# Mutating an antibody Fv against a Rhodococcus TrmB family regulator

The target is a TrmB family transcriptional regulator from Rhodococcus.

Target sequence: MSTAEIASALRVILTLKAAHSSLTASEIAGATQLPHGAVLDALQAAERAGMVIRLERRPGRPATRFTTTELVWL

Starting Fv, with heavy (HC) and light (LC) chains each numbered sequentially: VH: QVQLVQSGAEVKKPGSSVKVSCKASGYTFSDRSYSWVRQAPGQGLEYLGIIVPIYGIVNYNEKFKGRVTITADKSTSTAYMELSSLRSEDTAVYYCARSVPDESGEPERFSVWGQGTMVTVSS VL: DVVMTQSPLSLPVTLGQPASISCRSSQSLVGKEGLTMLYWFQQRPGQSPRRLIYKVSNRASGVPDRFSGSGSGTDFTLKISRVEAEDVGVYYCMQASKPPATFGQGTKLEIK

Backbone model:
């Protein structure tokens, strides 16, 4: 990953840590001002590292939501 | 096949330090998490800390604050745990563990464990 | 730190019979959206730990379906529907919902 991609992933992770609830990729893109594709790539990388968890979709919640794991509760 | 191969057993004197290595085989090292856990003889498991090499993030169990250092070398796909100021109660088998995808493709921590490294602290 | 308390600490079981291991946490493990990072590990004699269950009830890859996990909040259970000889070992619960990650004391499963 490039330095810029790592920085974008960290911004996504910190946005999720600061949130009171889980967020969708669109909500993260709005909060970070990152392109939607960059948010998706960052979420995939952070999920692989075990820092972000993808929540199961529920009836009445059409978009996938994401939250952080204990790693970001430094 | 993903494997974690740890360095060999060590015998150390009180007050010294030990550095245990955990070499990952596979294509992706830096974008996984690597956790360290120890087990004293006849006792249970104790969490030491975790590293995520791609982000340079390290988190320690506060019980070991100041004595444990966890690092990674991306060029050799190796994670390290160093414990300083060794005492007899640090005698244990030290394990590393990493995340890998489950059958659904979802990454889960503690999925693969190293074989363990016995560290004996005796005077 | 969250204290994880297992019971029983020693569990002799007759081959083919069910086994049940309890794990209780000193604090609720429920996080955002109800997420509960509760794990179960098996350690066979002379071997490294092996993950059995993640997020309360999900079986890890390669774990037989005779193993199941359940529970919520502070009370969790690992069940083995029919104990086999290969199930001998020590079983640990672990929480990763509240830093630092902490393990139960372990439950030694033995065949009578």
């Amino acid at each position: 990953m490039s330095t810029a991609e790592i920085a974008s992933a960290l911004r996504v992770i910190l946005t999720l840590k600061a949130a009171h609830s889980s967020l969708t990729a669109s909500e993260i893109a709005g909060a970070t001002q990152l392109p939607h594709g960059a948010v998706l790539d960052a979420l995939q990388a952070a999920e692989r590292a075990g820092m972000v968890i993808r929540l199961e979709r529920r009836p009445g919640r059409p978009a996938t939501r994401f939250t952080t794991t204990e790693l970001v509760w430094l | 096949q993903v494997q974690l191969v740890q360095s060999g057993a060590e015998v150390k004197k009180p007050g010294s330090s030990v550095k245990v290595s955990c070499k990952a085989s596979g294509y992706t090292f830096s974008d996984r998490s690597y956790s360290w856990v120890r087990q004293a003889p006849g006792q249970g498991l104790e969490y030491l800390g975790i590293i995520v090499p791609i982000y340079g993030i390290v988190n320690y169990n506060e019980k070991f604050k100041g004595r444990v250092t966890i690092t990674a070398d991306k060029s050799t796909s190796t994670a390290y745990m160093e414990l300083s100021s060794l005492r007899s109660e640090d005698t244990a088998v030290y394990y590393c563990a990493r995340s890998v995808p489950d059958e659904s493709g979802e990454p889960e921590r503690f999925s693969v464990w190293g074989q363990g490294t016995m560290v004996t602290v005796s005077s | 730190d969250v204290v994880m308390t297992q019971s029983p600490l020693s569990l002799p079981v007759t081959l083919g019979q069910p086994a049940s291991i309890s794990c209780r946490s000193s604090q609720s493990l429920v996080g955002k959206e109800g997420l509960t990072m509760l794990y179960w590990f098996q350690q066979r004699p002379g071997q490294s730990p092996r993950r059995l269950i993640y997020k309360v009830s999900n079986r890890a890859s390669g774990v037989p379906d005779r193993f199941s996990g359940s529970g919520s909040g502070t009370d969790f259970t690992l069940k083995i529907s029919r104990v086999e000889a290969e199930d001998v070992g020590v079983y640990y619960c672990m929480q990763a919902s509240k830093p630092p990650a902490t393990f139960g004391q372990g439950t030694k499963l033995e065949i009578k």

Every structure and binding outcome here comes from computation, and nothing has been measured.

## 1. HC Ser99Tyr

HC Ser99Tyr is predicted to strengthen binding over the starting design. In CDR-H3, serine only grazes target Arg48, whereas tyrosine reaches target Gly50 and Leu71. HC Pro107 loses its contact with target Glu47, but the ring's added packing probably outweighs that. This variant becomes the template, the design on which the next mutation is made and judged.

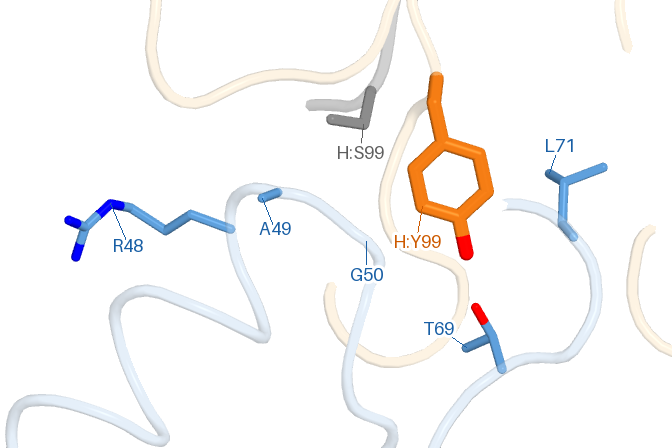
HC Ser99Tyr near target Arg48, Gly50 and Leu71, with the old side chain gray, the new one orange and target residues blue. Only one of the repeated predictions is pictured each time, with dashes for its possible hydrogen bonds; some don't hold up in repeat predictions, and the text doesn't count them.

## 2. HC Tyr55Asn

The calculation strongly disfavors HC Tyr55Asn. This CDR-H2 tyrosine lies against a hydrophobic patch formed by target Ile6, Ala9, Leu10, Ile13 and Met51. With asparagine, the complex cannot be modelled reliably. A short, polar amide is presumably unable to cover so much nonpolar surface.

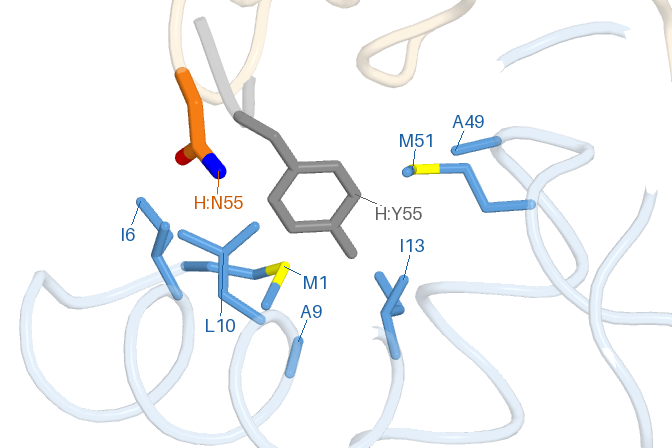
HC Tyr55Asn overlaid on the template's pose, with target Ile6, Ala9, Leu10, Ile13 and Met51.

## 3. HC Ile57Phe and LC Ser97Thr

Together, HC Ile57Phe and LC Ser97Thr leave predicted binding about the same. In CDR-H2, phenylalanine keeps isoleucine's contact with target Met51 and adds target Val72 and Trp73. In CDR-L3, threonine gives up serine's faint contact with target Glu70, while LC Lys32 loses its hydrogen bonds to the target backbone. Gains and losses may cancel, and neither mutation is kept.

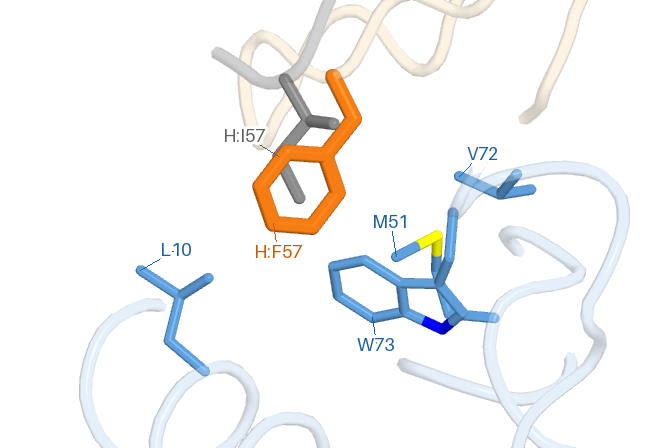
HC Ile57Phe with target Met51, Val72 and Trp73.

## 4. HC Arg32Gln and HC Ile54Thr

Pairing HC Arg32Gln with HC Ile54Thr is predicted to weaken binding. Glutamine in CDR-H1 removes a positive charge beside target Arg48, but also most of the packing against it. Threonine in CDR-H2 only skims target Met1 and Ile6, where isoleucine sits snugly. Lost packing plausibly outweighs the charge relief and some new contacts elsewhere, though neither mutation can be blamed alone.

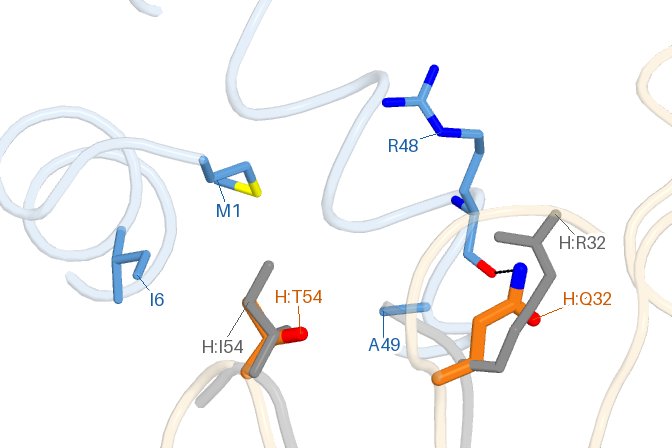
HC Arg32Gln and HC Ile54Thr with target Met1, Ile6, Arg48 and Ala49.

## 5. HC Arg32Phe and LC Lys32Thr

The combination of HC Arg32Phe and LC Lys32Thr is favored by the calculation. Phenylalanine preserves the packing against target Arg48 without the like charge. In CDR-L1, threonine trades lysine's hydrogen bonds to the backbone of target Leu16 and Ala19 for contact with target Ser21 and Ser22.

Salt bridges also appear from HC Arg109 to target Glu47 and from LC Glu33 to target Arg65. The credit cannot be divided, and both mutations enter the template.

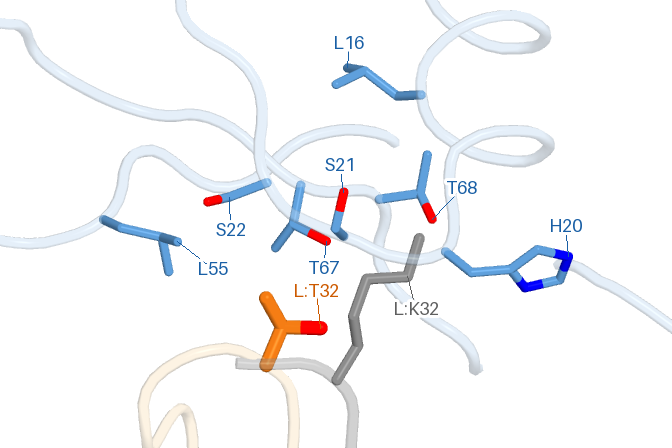
LC Lys32Thr with target Leu16, Ser21 and Ser22.

## 6. HC Tyr99Asp

With HC Tyr99Asp, predicted binding falls sharply. The template's tyrosine rests on target Leu71, while the aspartate variant yields no trustworthy arrangement of the complex. The likely problem is that a small, charged group both forfeits the packing and is costly to bury beside leucine.

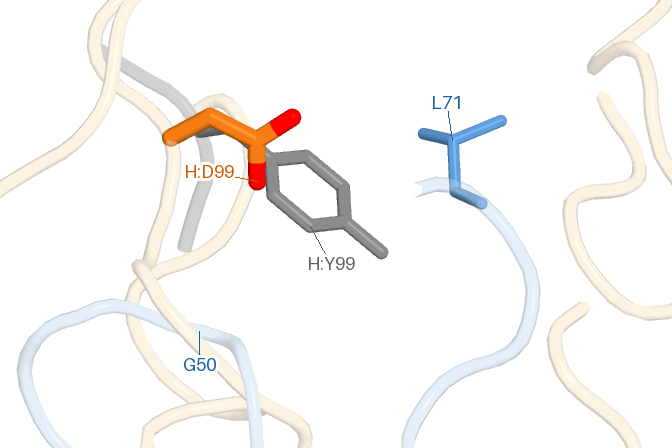
HC Tyr99Asp placed on the template's pose, beside target Gly50 and Leu71.

## 7. LC Glu33Asn

LC Glu33Asn is disfavored by the calculation. This CDR-L1 glutamate forms salt bridges with target Arg61 and Arg65, a hydrogen bond with target Ser22 and a backbone hydrogen bond with target Arg58. Asparagine instead contacts target Thr67, Thr68 and Glu70. Those new partners apparently cannot replace the charge pairing.

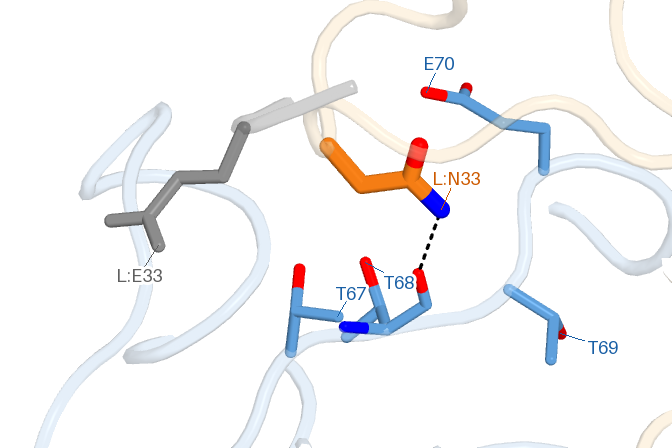
LC Glu33Asn, with the template overlaid on the variant's pose, near target Thr67, Thr68 and Glu70.

## 8. HC Asn59Leu

HC Asn59Leu is predicted to weaken binding greatly. In CDR-H2, asparagine touches target Val72 and Leu74, and leucine retains only the latter. LC Glu33 also loses its backbone hydrogen bond to target Arg58 and its salt bridge to target Arg65. Shape may matter more than hydrophobicity here, although the local change hardly explains so large a penalty.

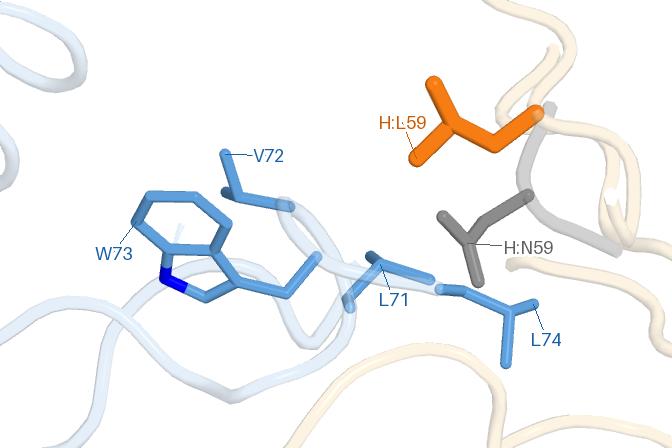
HC Asn59Leu beside target Leu71, Val72, Trp73 and Leu74.

## 9. LC Ser97Pro

The calculation disfavors LC Ser97Pro. Both residues merely brush target Glu70, so direct contact explains little. In CDR-L1, LC Met37 gains target Thr69, but LC Glu33 loses target Arg65 and LC Leu35 loses target Leu55. Proline may constrain CDR-L3 in a way that disturbs the neighboring loop.

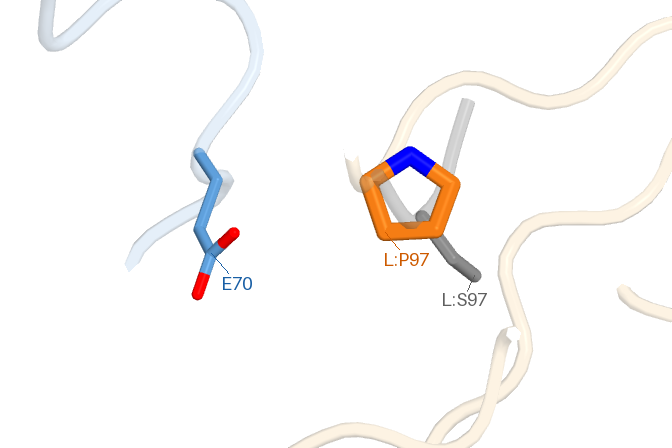
LC Ser97Pro next to target Glu70.

## 10. HC Phe32Arg and LC Lys55Asp

Much weaker binding is predicted when HC Phe32Arg is combined with LC Lys55Asp. Arginine restores the like charge beside target Arg48, and aspartate in CDR-L2 loses lysine's light touch on target Ile53 and Arg54. The binder shifts, and HC Asp31 and HC Ser33 lose their hydrogen bonds to the backbone of target Ala49. Repulsion is a reasonable suspect, but the LC mutation could contribute too.

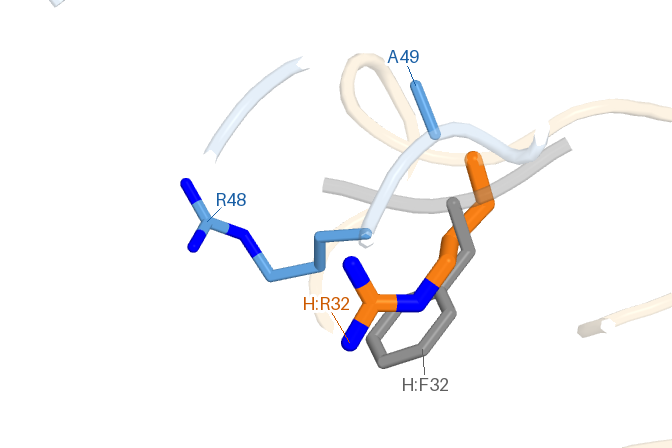
HC Phe32Arg with target Arg48 and Ala49.

## 11. HC Ser33Ile and HC Asp102Tyr

The variant carrying HC Ser33Ile and HC Asp102Tyr is heavily disfavored by the calculation. In CDR-H1, isoleucine lies against target Ala49 and Gly50 but lacks the hydroxyl for serine's hydrogen bond to the target backbone. In CDR-H3, tyrosine finds no lasting partner, whereas aspartate grazes target Ile53 and Arg54.

HC Arg109 also leaves target Glu47 and settles against the like-charged target Arg48. These polar changes may explain the loss, with either mutation responsible.

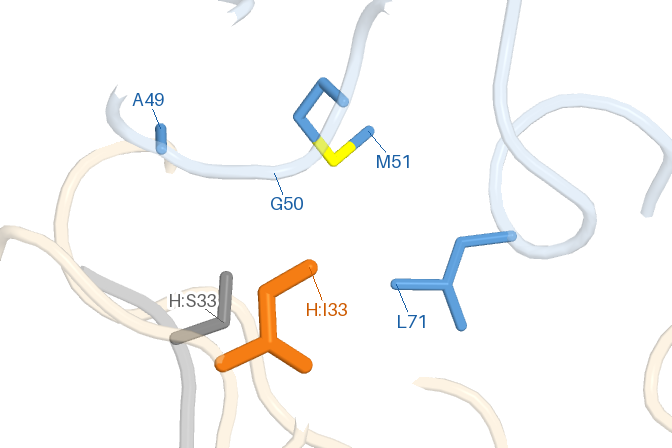
HC Ser33Ile with target Ala49, Gly50 and Met51.

## 12. LC Ala101Asp

LC Ala101Asp brings a large drop in predicted binding. The CDR-L3 alanine sits just within reach of target Leu71, and the variant has no dependable binding geometry. As with HC Tyr99Asp, a carboxylate near this leucine seems poorly tolerated, although the extra bulk could also matter.

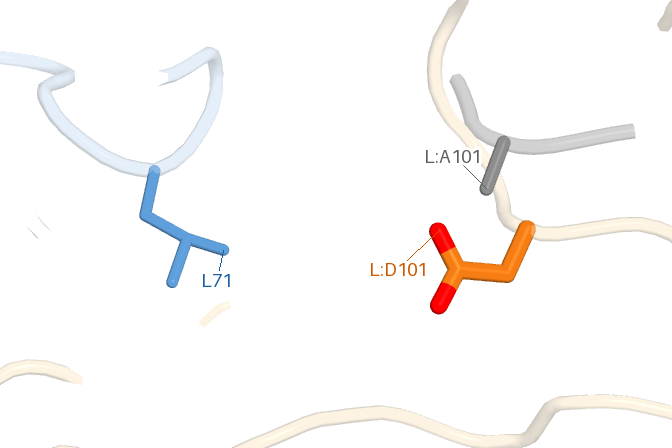
LC Ala101Asp beside target Leu71.

## 13. HC Pro107Glu

HC Pro107Glu is predicted to weaken binding severely. Neither residue makes a consistent target contact from this CDR-H3 position, so the effect is probably indirect. HC Pro101 loses target Gly50, HC Arg109 loses its salt bridge to target Glu47, and HC Asp31 loses its backbone hydrogen bond to target Ala49. Proline may hold the loop in a useful shape.

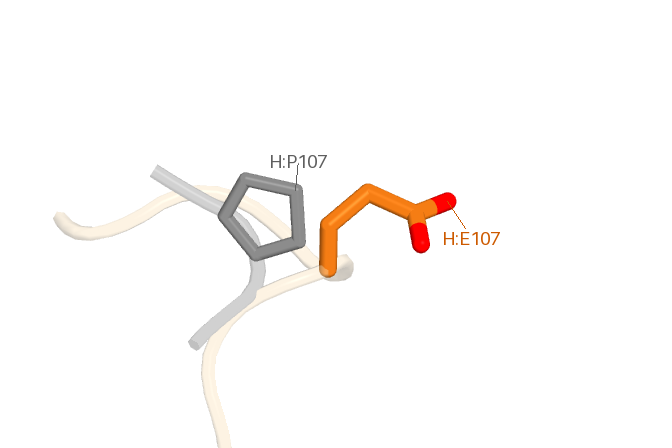
HC Pro107Glu, with no target residue near enough to draw.

## 14. HC Asp102Pro

The calculation disfavors HC Asp102Pro by a wide margin. Proline loses aspartate's marginal contacts with target Ile53 and Arg54, and the binder moves. HC Pro101 swaps target Gly50 for target Glu47 and Arg48, HC Tyr99 leaves target Leu71, and HC Asp31 loses its backbone bond to target Ala49. Restricting the backbone here probably reshapes CDR-H3.

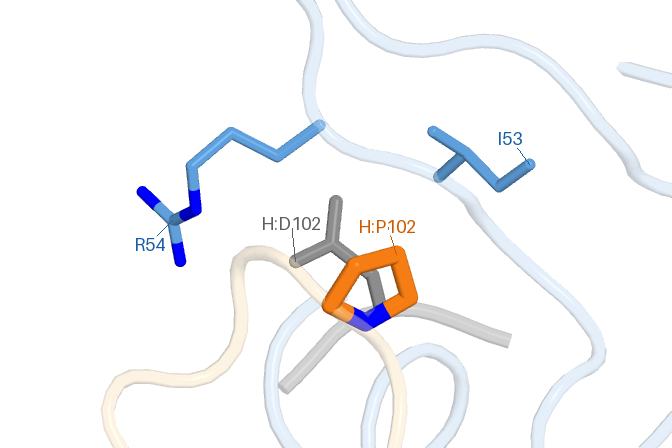
HC Asp102Pro with target Ile53 and Arg54.

## 15. LC Thr32His

Weaker binding is predicted for LC Thr32His. Threonine nestles against target Ser21 and Ser22, while histidine contacts target His20 instead. Next door, LC Glu33 loses its backbone hydrogen bond to target Arg58 and its salt bridge to target Arg65, suggesting that the ring displaces part of CDR-L1.

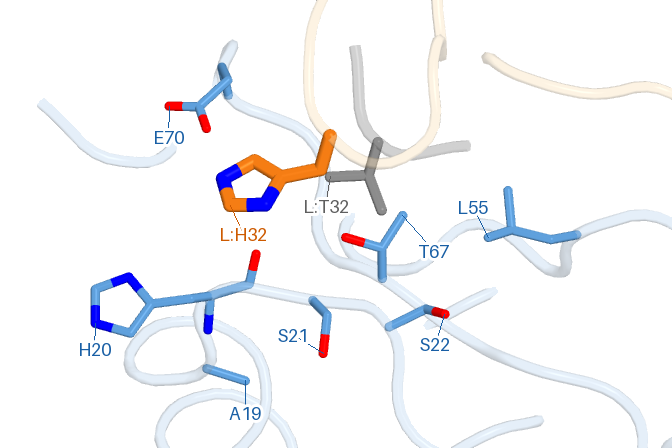
LC Thr32His with target His20, Ser21 and Ser22.

## 16. HC Tyr55Phe

The calculation favors HC Tyr55Phe. Phenylalanine keeps the ring's contacts with target Ile6, Ala9, Leu10, Ile13 and Met51 and adds target Ala49. Removing the hydroxyl probably spares the cost of burying a polar group, which also fits the poor result with asparagine. The mutation joins the template.

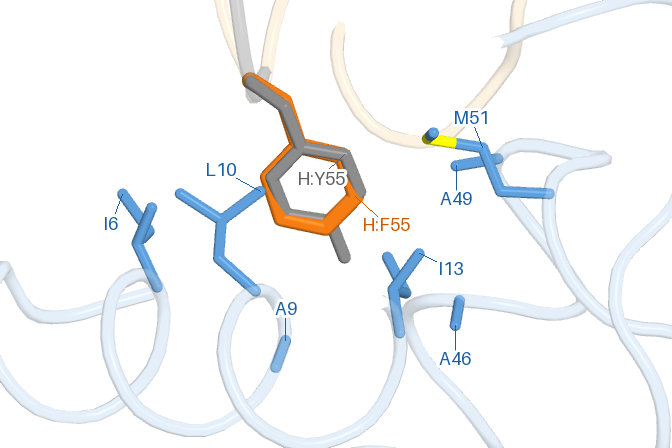
HC Tyr55Phe among target Ile6, Ala9, Leu10, Ile13, Ala49 and Met51.

## The final design and what the target wants

Variant 16 is the best overall, carrying HC Arg32Phe, HC Tyr55Phe, HC Ser99Tyr and LC Lys32Thr. It is predicted to bind far better than the starting design, and its interface is modelled with confidence.

Final sequence: VH: QVQLVQSGAEVKKPGSSVKVSCKASGYTFSDFSYSWVRQAPGQGLEYLGIIVPIFGIVNYNEKFKGRVTITADKSTSTAYMELSSLRSEDTAVYYCARYVPDESGEPERFSVWGQGTMVTVSS VL: DVVMTQSPLSLPVTLGQPASISCRSSQSLVGTEGLTMLYWFQQRPGQSPRRLIYKVSNRASGVPDRFSGSGSGTDFTLKISRVEAEDVGVYYCMQASKPPATFGQGTKLEIK

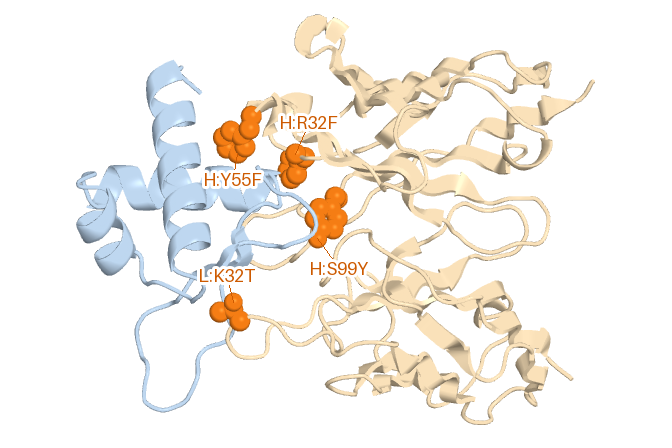
The final complex, with the target pale blue, the binder pale orange and side chains that differ from the start as orange spheres.

The predictions favor aromatic rings at two hydrophobic sites: HC Phe55 on the patch around target Leu10 and Met51, and HC Tyr99 on target Leu71. Single mutations support both. Paired mutations more tentatively support HC Phe32, an uncharged ring against target Arg48, and HC Ile54 against target Met1 and Ile6.

At the polar sites, they favor the acidic LC Glu33 facing target Arg61 and Arg65, with the compact LC Thr32 beside it. The preferred models also keep HC Asp31 and HC Ser33 hydrogen-bonded to the backbone of target Ala49.

The calculations argue against aspartate near target Leu71, a small polar residue at HC position 55, leucine in place of HC Asn59 and, less certainly, positive charge beside target Arg48. They also favor keeping HC Pro107 and avoiding proline at HC position 102 and LC position 97, where residues with little direct contact may still position the loops.